# Substitutions in a nanobody against a COQ10 START domain protein

The target was the coenzyme Q-binding protein COQ10 START domain-containing protein, or possibly one domain of it: MAGHTDNHIVIDAPLDLVWEMTNDVPNWPALFSEYASAEVLERDGDTVTFRLTMHPDEDGQVWSWVSKRTPDRDSRTVRAERVETGPFEFMHIFWEYTGEPGGGVRMRWVQDFHMKPAAPVDDEQMTAHLNRNTAVQMALIKDKVEAAAHAVTG

The starting binder was a nanobody (VHH) of 119 residues: DVQLVESGGGLVQAGGSLRLSCAASGFTSNTILIYWGRQAPGKGREWVSGIFVDSGSTYYADSVKGRFTISRDNAKNTLYLQMNNLKPEDTALYYCARFGPYDDGDTYWGQGTQVTVSS

Predicted structure:
Amino acid sequence: MAGHTDNHIVIDAPLDLVWEMTNDVPNWPALFSEYASAEVLERDGDTVTFRLTMHPDEDGQVWSWVSKRTPDRDSRTVRAERVETGPFEFMHIFWEYTGEPGGGVRMRWVQDFHMKPAAPVDDEQMTAHLNRNTAVQMALIKDKVEAAAHAVTG
Amino acid sequence: DVQLVESGGGLVQAGGSLRLSCAASGFTSNTILIYWGRQAPGKGREWVSGIFVDSGSTYYADSVKGRFTISRDNAKNTLYLQMNNLKPEDTALYYCARFGPYDDGDTYWGQGTQVTVSS
């Protein structure tokens, strides 16, 4: 049975700003506090292949992996996947941006995945973790984008 | 460097008890599970018991449920495995480990501590 998450947050900022900030991969270390670097390896049309590198953990371990993503501005979606899958058989990510009637942008983050048999957690356990982690990451993104929006207007 | 140091193993008669300890320098924001595995002679590594870092939820392999208890002391950064009613089939080298979503499985195994259960 595969794992599935579907989380969202409302960001009180213009759609263009939300889109530009969340899709600016090289600047993701400024948006996500856990990344030390985000390096574009290849661009093929709209598809970006990139390496994410975490800050060293408390024991000095540095974690890094390759993913690819394809933003589509017209449909306001992003499809992504891990190229270096780590403990996953696959990890597929979908982002969707929808304008809200009262203003703001609903950013939706969907993860579809399956854990390798050798992993010490199963799909249900990883789903619980991803829901908690995604909530934290989306709150951080919201704070950063809204702060940028206020600086421009103020 | 990551350092996981297991201790508490030894020779014990069937029905006896041992308490294993795993000292770690710290658990990271990328760690989601801290766990014990074991490897018996001539077999592959087997998952035994784990604790999720954020929730504290514990899990056990069916072969050890009711006999083993995993716990941790956050102040000492120490993971414990209380093993009661030990059986000869529990004989193995016991490892502690940590797991995150970027890990391929067994990146941070310690040297292990030997548990030998005699009839």

The site on the target combined an acidic loop (Asp57, Glu58, Asp59), hydrophobic strand residues (Met54, Trp63, Trp65), nonpolar loop residues (Pro87, Pro120, Val121) and a helix bearing Gln125, Met126, His129 and Arg132. The nanobody met it with its three complementarity-determining loops, CDR1 to CDR3, and a few framework residues. Numbering runs sequentially along each chain and follows no antibody scheme.

Nothing was tested at the bench, so all structures and effects on binding were computed predictions. A script chose the substitutions and applied them to the best design so far, called the incumbent.

## Isoleucine 32 to asparagine

With isoleucine 32 changed to asparagine, predicted engagement with the target faded sharply. In the starting design, this CDR1 residue lay against Met126 and His129 of the target helix. Asparagine is similar in size but polar, so it may have spoiled a hydrophobic contact. The variant could not be placed reliably on the target, and the starting design remained the incumbent.

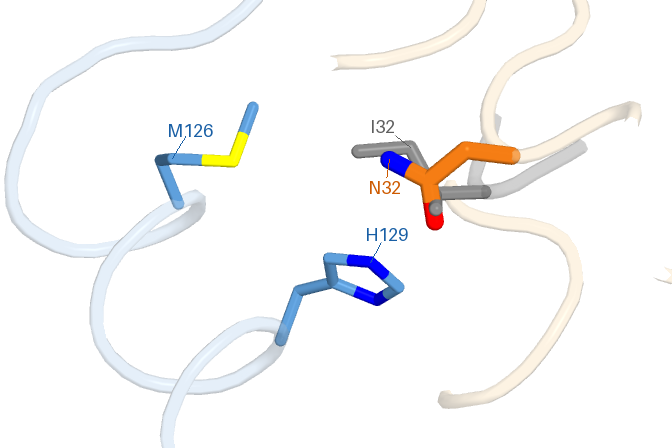
Isoleucine 32 to asparagine, with the old side chain in gray, the new one in orange, and target residues Met126 and His129 in blue. The close-ups each come from a single predicted structure, whose polar contacts are dashed; the text counts only contacts that most of the models share.

## Phenylalanine 27 to tryptophan

Predicted affinity for the phenylalanine 27 to tryptophan variant stayed about the same. Phe27 in CDR1 only grazed the target's Glu58, and the larger ring found no lasting partner. Extra aromatic surface presumably had little to offer at the margin of the interface, and the substitution was not kept.

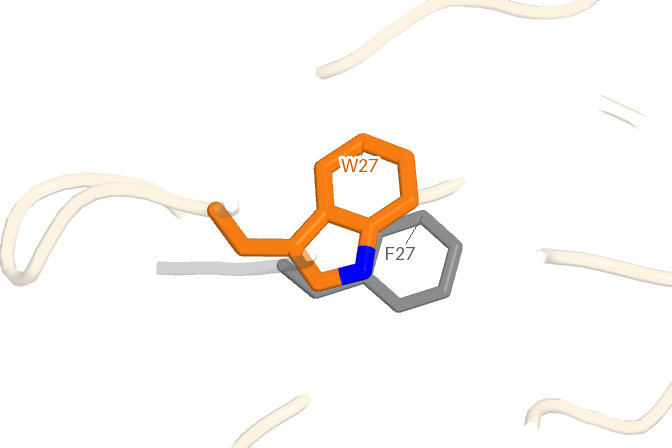
Phenylalanine 27 to tryptophan, with no target residue near enough to be drawn.

## Tyrosine 35 to methionine

Set against the incumbent, tyrosine 35 to methionine was predicted to be far worse. The ring of Tyr35 in CDR1 had rested on the target's Pro120. Aromatic rings pair well with proline, and a flexible methionine probably made a poor replacement, although no dependable structure of the complex emerged to confirm this. Tyrosine stayed.

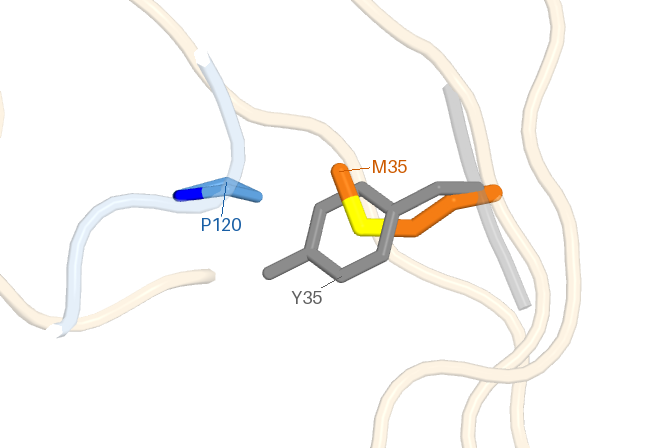
Tyrosine 35 to methionine, beside target Pro120.

## Phenylalanine 99 to tryptophan

Changing phenylalanine 99 to tryptophan strengthened the modelled engagement. Phe99 in CDR3 sat among the target's Pro87, Pro120, Val121 and Met126. Tryptophan kept all of these and also reached Met115, which suggested that this nonpolar hollow had room for a larger ring.

Elsewhere, binder Asn30 gained contact with target Asp57, and binder Phe52 with target His129. Binder Ile32 lost target Met126, and binder Asp1 came near the like charge of target Asp59. The design with Trp99 became the incumbent.

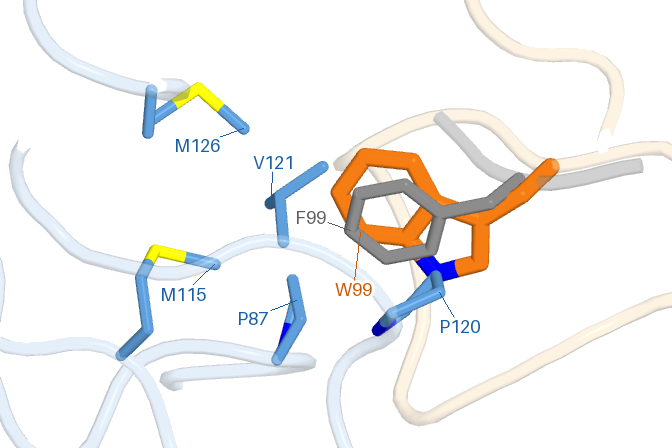
Phenylalanine 99 to tryptophan, among target Pro87, Met115, Pro120, Val121 and Met126.

## Isoleucine 32 to glutamine

Predicted affinity for the isoleucine 32 to glutamine variant went down. Isoleucine had leaned on the target's His129, whereas glutamine merely brushed its Asp57 and Trp63. Binder Asp103 picked up target Ser64, but binder Tyr59 lost its packing against target Pro120. A polar amide again seemed a poor substitute for a branched hydrocarbon, and the incumbent stood.

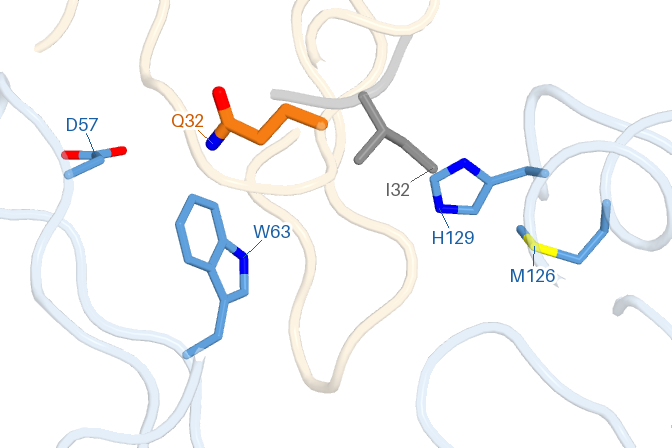
Isoleucine 32 to glutamine, with target Asp57, Trp63, Met126 and His129.

## Threonine 28 to glycine

Compared with the incumbent, threonine 28 to glycine came out better in the prediction. Thr28 in CDR1 had pressed against the target's Asp57 and Glu58, which glycine scarcely reached. The gains lay elsewhere: binder Asn30 met target Met54 and hydrogen-bonded to the backbone of target His55, while binder Pro101 met target Phe88. Binder Asp1 no longer sat near target Asp59, although binder Asp103 lost target Trp63.

Glycine has no side chain and permits unusual backbone angles, so it may have let the loop settle more comfortably. Gly28 was carried forward with Trp99.

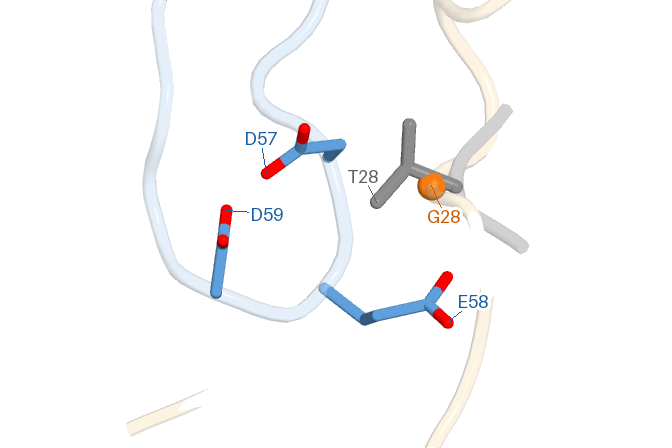
Threonine 28 to glycine, beside target Asp57, Glu58 and Asp59.

## Tyrosine 59 to arginine

With tyrosine 59 changed to arginine, expected engagement weakened greatly. Tyr59 in CDR2 had hydrogen-bonded to the backbone of target Pro120 and lain against Val121 and Gln125. Arginine touched only Gln125, to which it also made a hydrogen bond. Binder Gly28 gained a backbone hydrogen bond to target Glu58, and binder Asn30 lost target Met54. The likeliest cost was the lost hold on the nonpolar loop, which suits a ring better than a charge. The substitution was dropped.

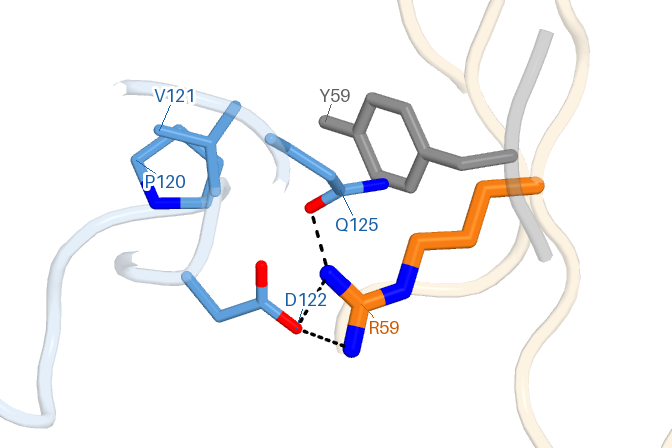
Tyrosine 59 to arginine, with target Pro120, Val121, Asp122 and Gln125.

## Glycine 100 to asparagine

Predicted affinity for the glycine 100 to asparagine variant went up. Gly100 in CDR3 had no stable contact, but asparagine reached the target's Trp63. Binder Asp103 also regained that tryptophan, while binder Asn30 lost target Met54. A small, flat amide can lie against an indole ring, and here it probably filled unused space. Asn100 joined Gly28 and Trp99 in the incumbent.

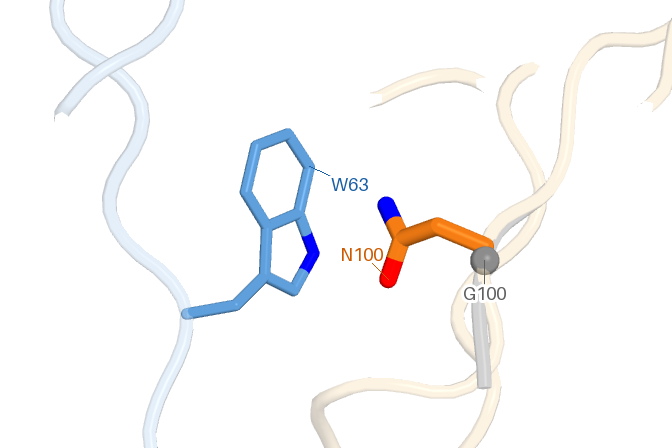
Glycine 100 to asparagine, beside target Trp63.

## Isoleucine 32 to asparagine in a new background

Judged against this incumbent, isoleucine 32 to asparagine was predicted to be worse. Like glutamine, asparagine gave up the target's His129 for glancing contact with its Asp57 and Trp63. The penalty was milder than in the starting design, perhaps because the intervening substitutions helped hold the complex together. Ile32 was retained.

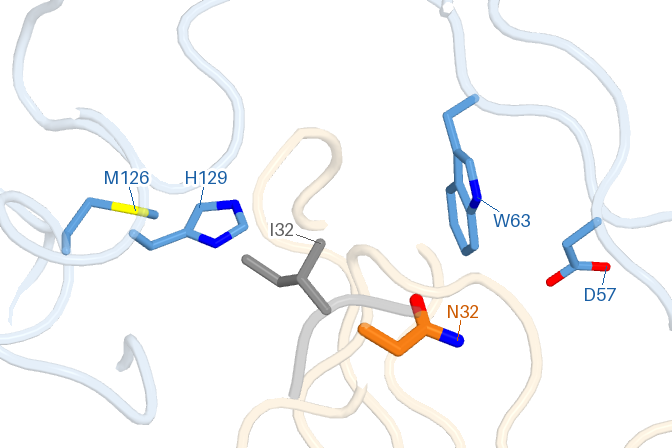
Isoleucine 32 to asparagine, with target Asp57, Trp63, Met126 and His129.

## Asparagine 100 to leucine

Modelled engagement faded on changing asparagine 100 to leucine. Both side chains lay against the target's Trp63, but with leucine the neighboring binder residue Pro101 lost target Phe88. The bulkier branched group may have displaced the loop, so added hydrophobicity was no advantage even beside a tryptophan. Asn100 stayed.

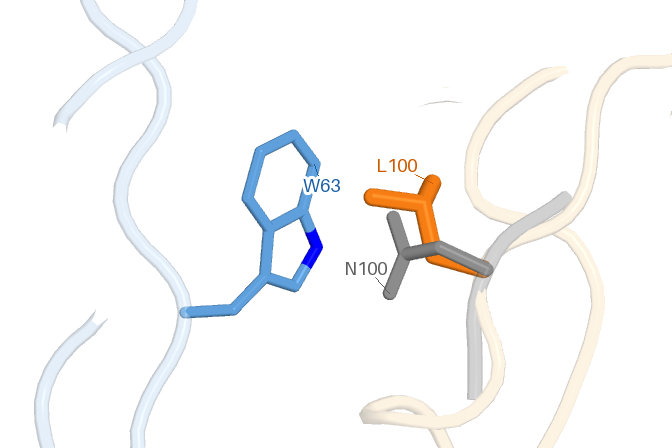
Asparagine 100 to leucine, beside target Trp63.

## Phenylalanine 52 to glutamine

Predicted affinity for the phenylalanine 52 to glutamine variant fell steeply. Phe52 in CDR2 had spanned the target's loop residue Val121 and helix residues Gln125 and His129. The variant yielded no trustworthy binding arrangement, so its contacts could not be read. A flexible polar chain presumably could not replace the broad ring, and the incumbent was unchanged.

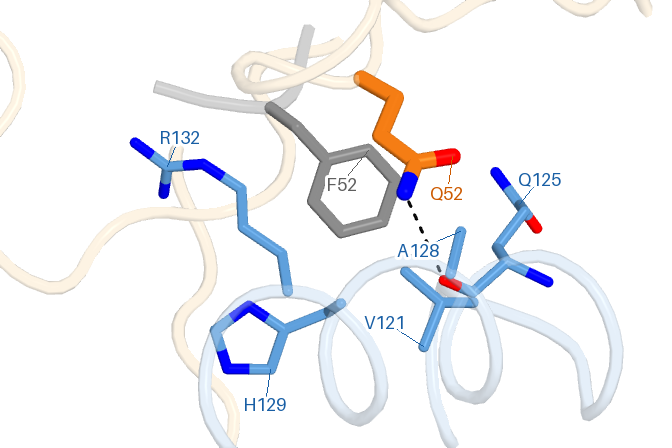
Phenylalanine 52 to glutamine, with target Val121, Gln125, Ala128, His129 and Arg132.

## Proline 101 to aspartate, aspartate 103 to serine and aspartate 106 to asparagine

A design combining proline 101 to aspartate, aspartate 103 to serine and aspartate 106 to asparagine was predicted to be better than the incumbent. All three lay in CDR3. Asp101 preserved proline's contacts, bonding through its backbone to target Arg82 and resting on target Phe88 and Met126. Ser103 traded packing against target Trp63 for faint contact with Trp63, Arg82, Gly86 and Pro87. Position 106 had no regular partner before or after.

These contacts did not explain the gain, and no single substitution could be credited. All three were carried forward.

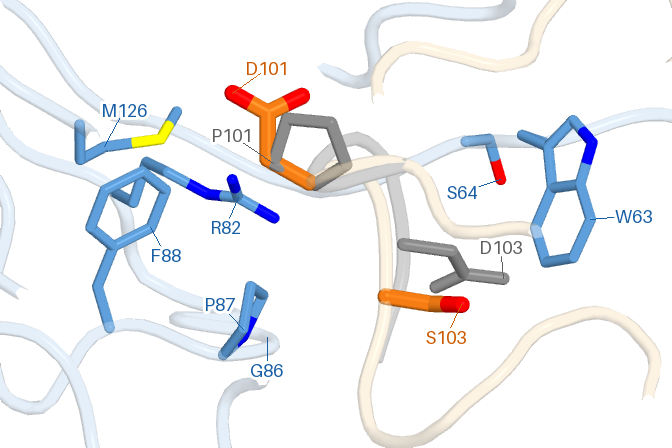
Proline 101 to aspartate and aspartate 103 to serine, with target residues including Trp63, Arg82, Phe88 and Met126.

## Arginine 98 to tyrosine

With arginine 98 changed to tyrosine, computed engagement weakened. Arg98 in CDR3 had formed salt bridges with the target's Asp57 and Asp59, and tyrosine made no persistent contact. Either the lost charge pairing or a poorly accommodated ring could have been responsible, and this design alone could not separate them. It was set aside.

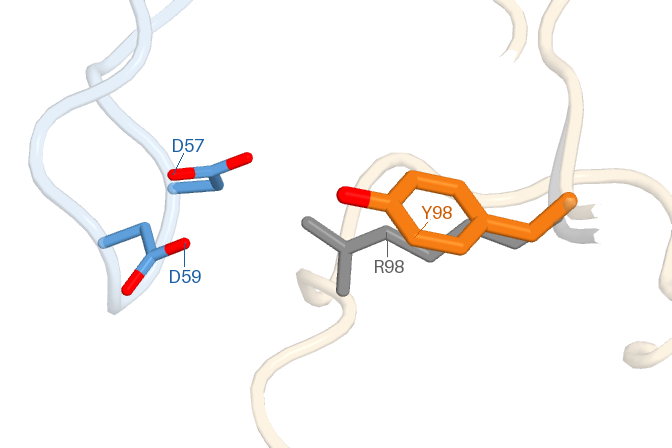
Arginine 98 to tyrosine, with target Asp57 and Asp59.

## Aspartate 54 to glutamate

Predicted affinity for the aspartate 54 to glutamate variant dropped. Asp54 in CDR2 had a salt bridge to Arg132 on the target helix, which glutamate failed to maintain despite carrying the same charge. Its extra methylene probably put the carboxylate out of position. Aspartate was kept.

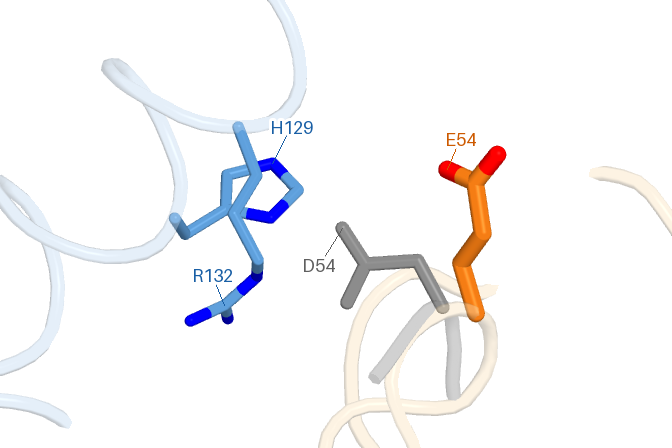
Aspartate 54 to glutamate, with target His129 and Arg132.

## Arginine 98 to asparagine

Relative to the incumbent, arginine 98 to asparagine was predicted to be roughly equivalent. The salt bridges to target Asp57 and Asp59 disappeared again, but the backbones of binder Asp1 and Val2 gained hydrogen bonds to Asp59, possibly compensating. The bridges therefore seemed replaceable, and tyrosine may have suffered from its bulk or from lacking such compensation. With no clear gain, Arg98 stayed.

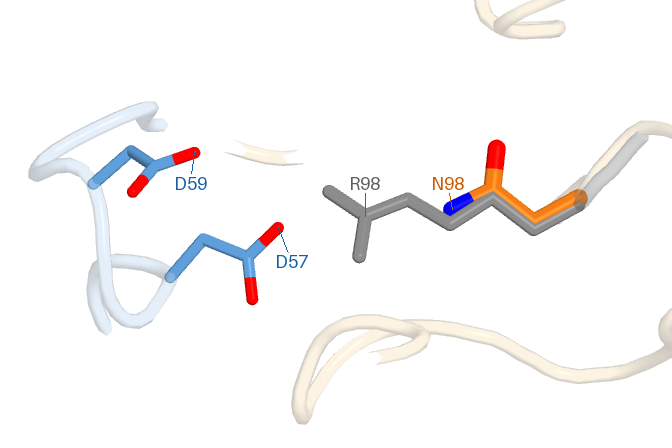
Arginine 98 to asparagine, with target Asp57 and Asp59.

## Tyrosine 102 to asparagine

Expected engagement declined on changing tyrosine 102 to asparagine. Tyr102 in CDR3 had covered the target's Met54, Trp63 and Trp65 while its backbone hydrogen-bonded to Arg82. Asparagine kept the tryptophans but lost Met54 and the hydrogen bond. It was probably too small to span this hydrophobic patch, and was not adopted.

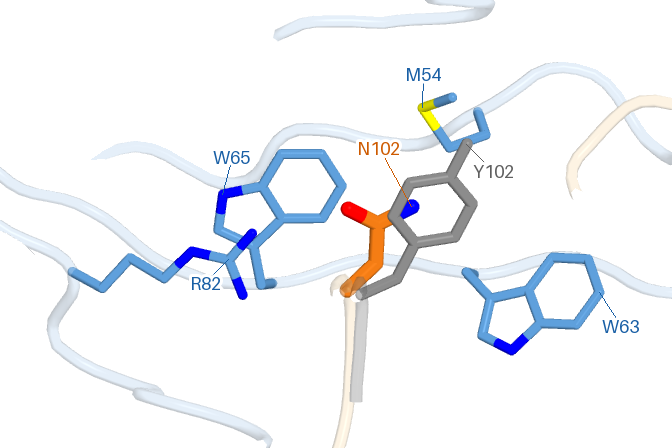
Tyrosine 102 to asparagine, with target Met54, Trp63, Trp65 and Arg82.

## Tyrosine 35 to aspartate

Predicted affinity for the tyrosine 35 to aspartate variant went down by a wide margin. Aspartate hardly reached the target's Pro120, where tyrosine had packed. Binder Asp54 gained a hydrogen bond to target His129 and packing against target Arg132, without rescuing the design. Since nonpolar methionine had also fared badly, the ring itself appeared to matter. Tyr35 remained.

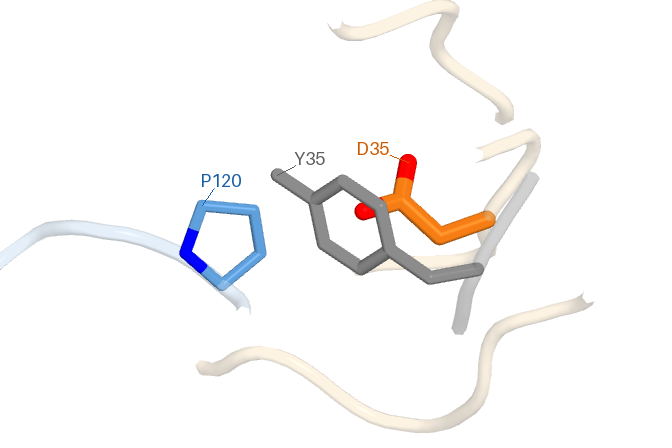
Tyrosine 35 to aspartate, beside target Pro120.

## Aspartate 101 to tyrosine, serine 103 to aspartate and threonine 107 to aspartate

Together, aspartate 101 to tyrosine, serine 103 to aspartate and threonine 107 to aspartate were predicted to be about level with the incumbent. Tyr101 kept the existing contacts and added target Pro87 and His129, and Asp103 returned to target Trp63. Position 107 had no steady partner either way, while binder Asp104 lost a salt bridge to target Lys116. Gains and losses within CDR3 may have cancelled, and none of the three was kept.

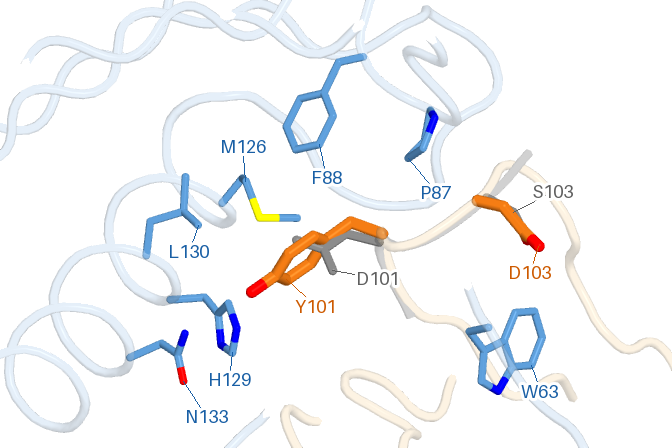
Aspartate 101 to tyrosine and serine 103 to aspartate, with target residues including Trp63, Pro87, Phe88, Met126 and His129.

## The resulting design

The best design overall carried Gly28, Trp99, Asn100, Asp101, Ser103 and Asn106: DVQLVESGGGLVQAGGSLRLSCAASGFGSNTILIYWGRQAPGKGREWVSGIFVDSGSTYYADSVKGRFTISRDNAKNTLYLQMNNLKPEDTALYYCARWNDYSDGNTYWGQGTQVTVSS

It was predicted to bind far better than the starting nanobody, and its interface was modelled with confidence.

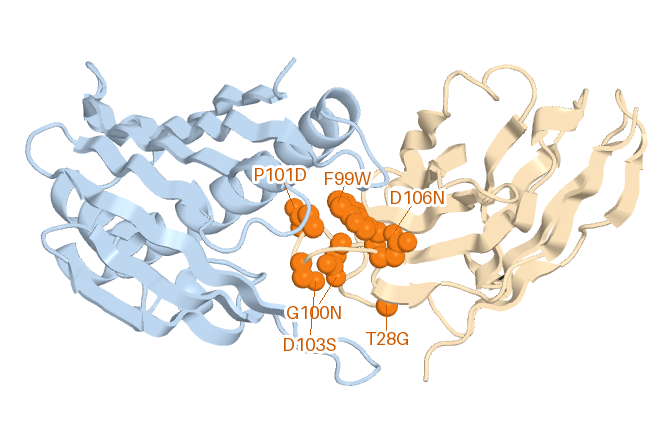
The final complex, with the target in pale blue, the binder in pale orange and side chains that differ from the start as orange spheres.

## What this target wants from a binder

The predictions favored aromatic side chains around the target's Pro120 and Val121 and the adjoining helix. Binder Tyr35, Phe52 and Tyr59 carried this region, and every replacement tried there was very costly, while position 99 did better with tryptophan than phenylalanine. They also favored nonpolar isoleucine at binder position 32, the short acid Asp54 opposite target Arg132, and tyrosine at 102 across the target's hydrophobic strands.

Around these anchors, the predictions preferred glycine to threonine at binder position 28, and asparagine to glycine or leucine at 100. Asp101, Ser103 and Asn106 were supported only as a group, and position 98 accepted arginine or asparagine. The changes to avoid were removing the interface rings, placing an amide at 32, lengthening the acid at 54 and putting tyrosine at 98.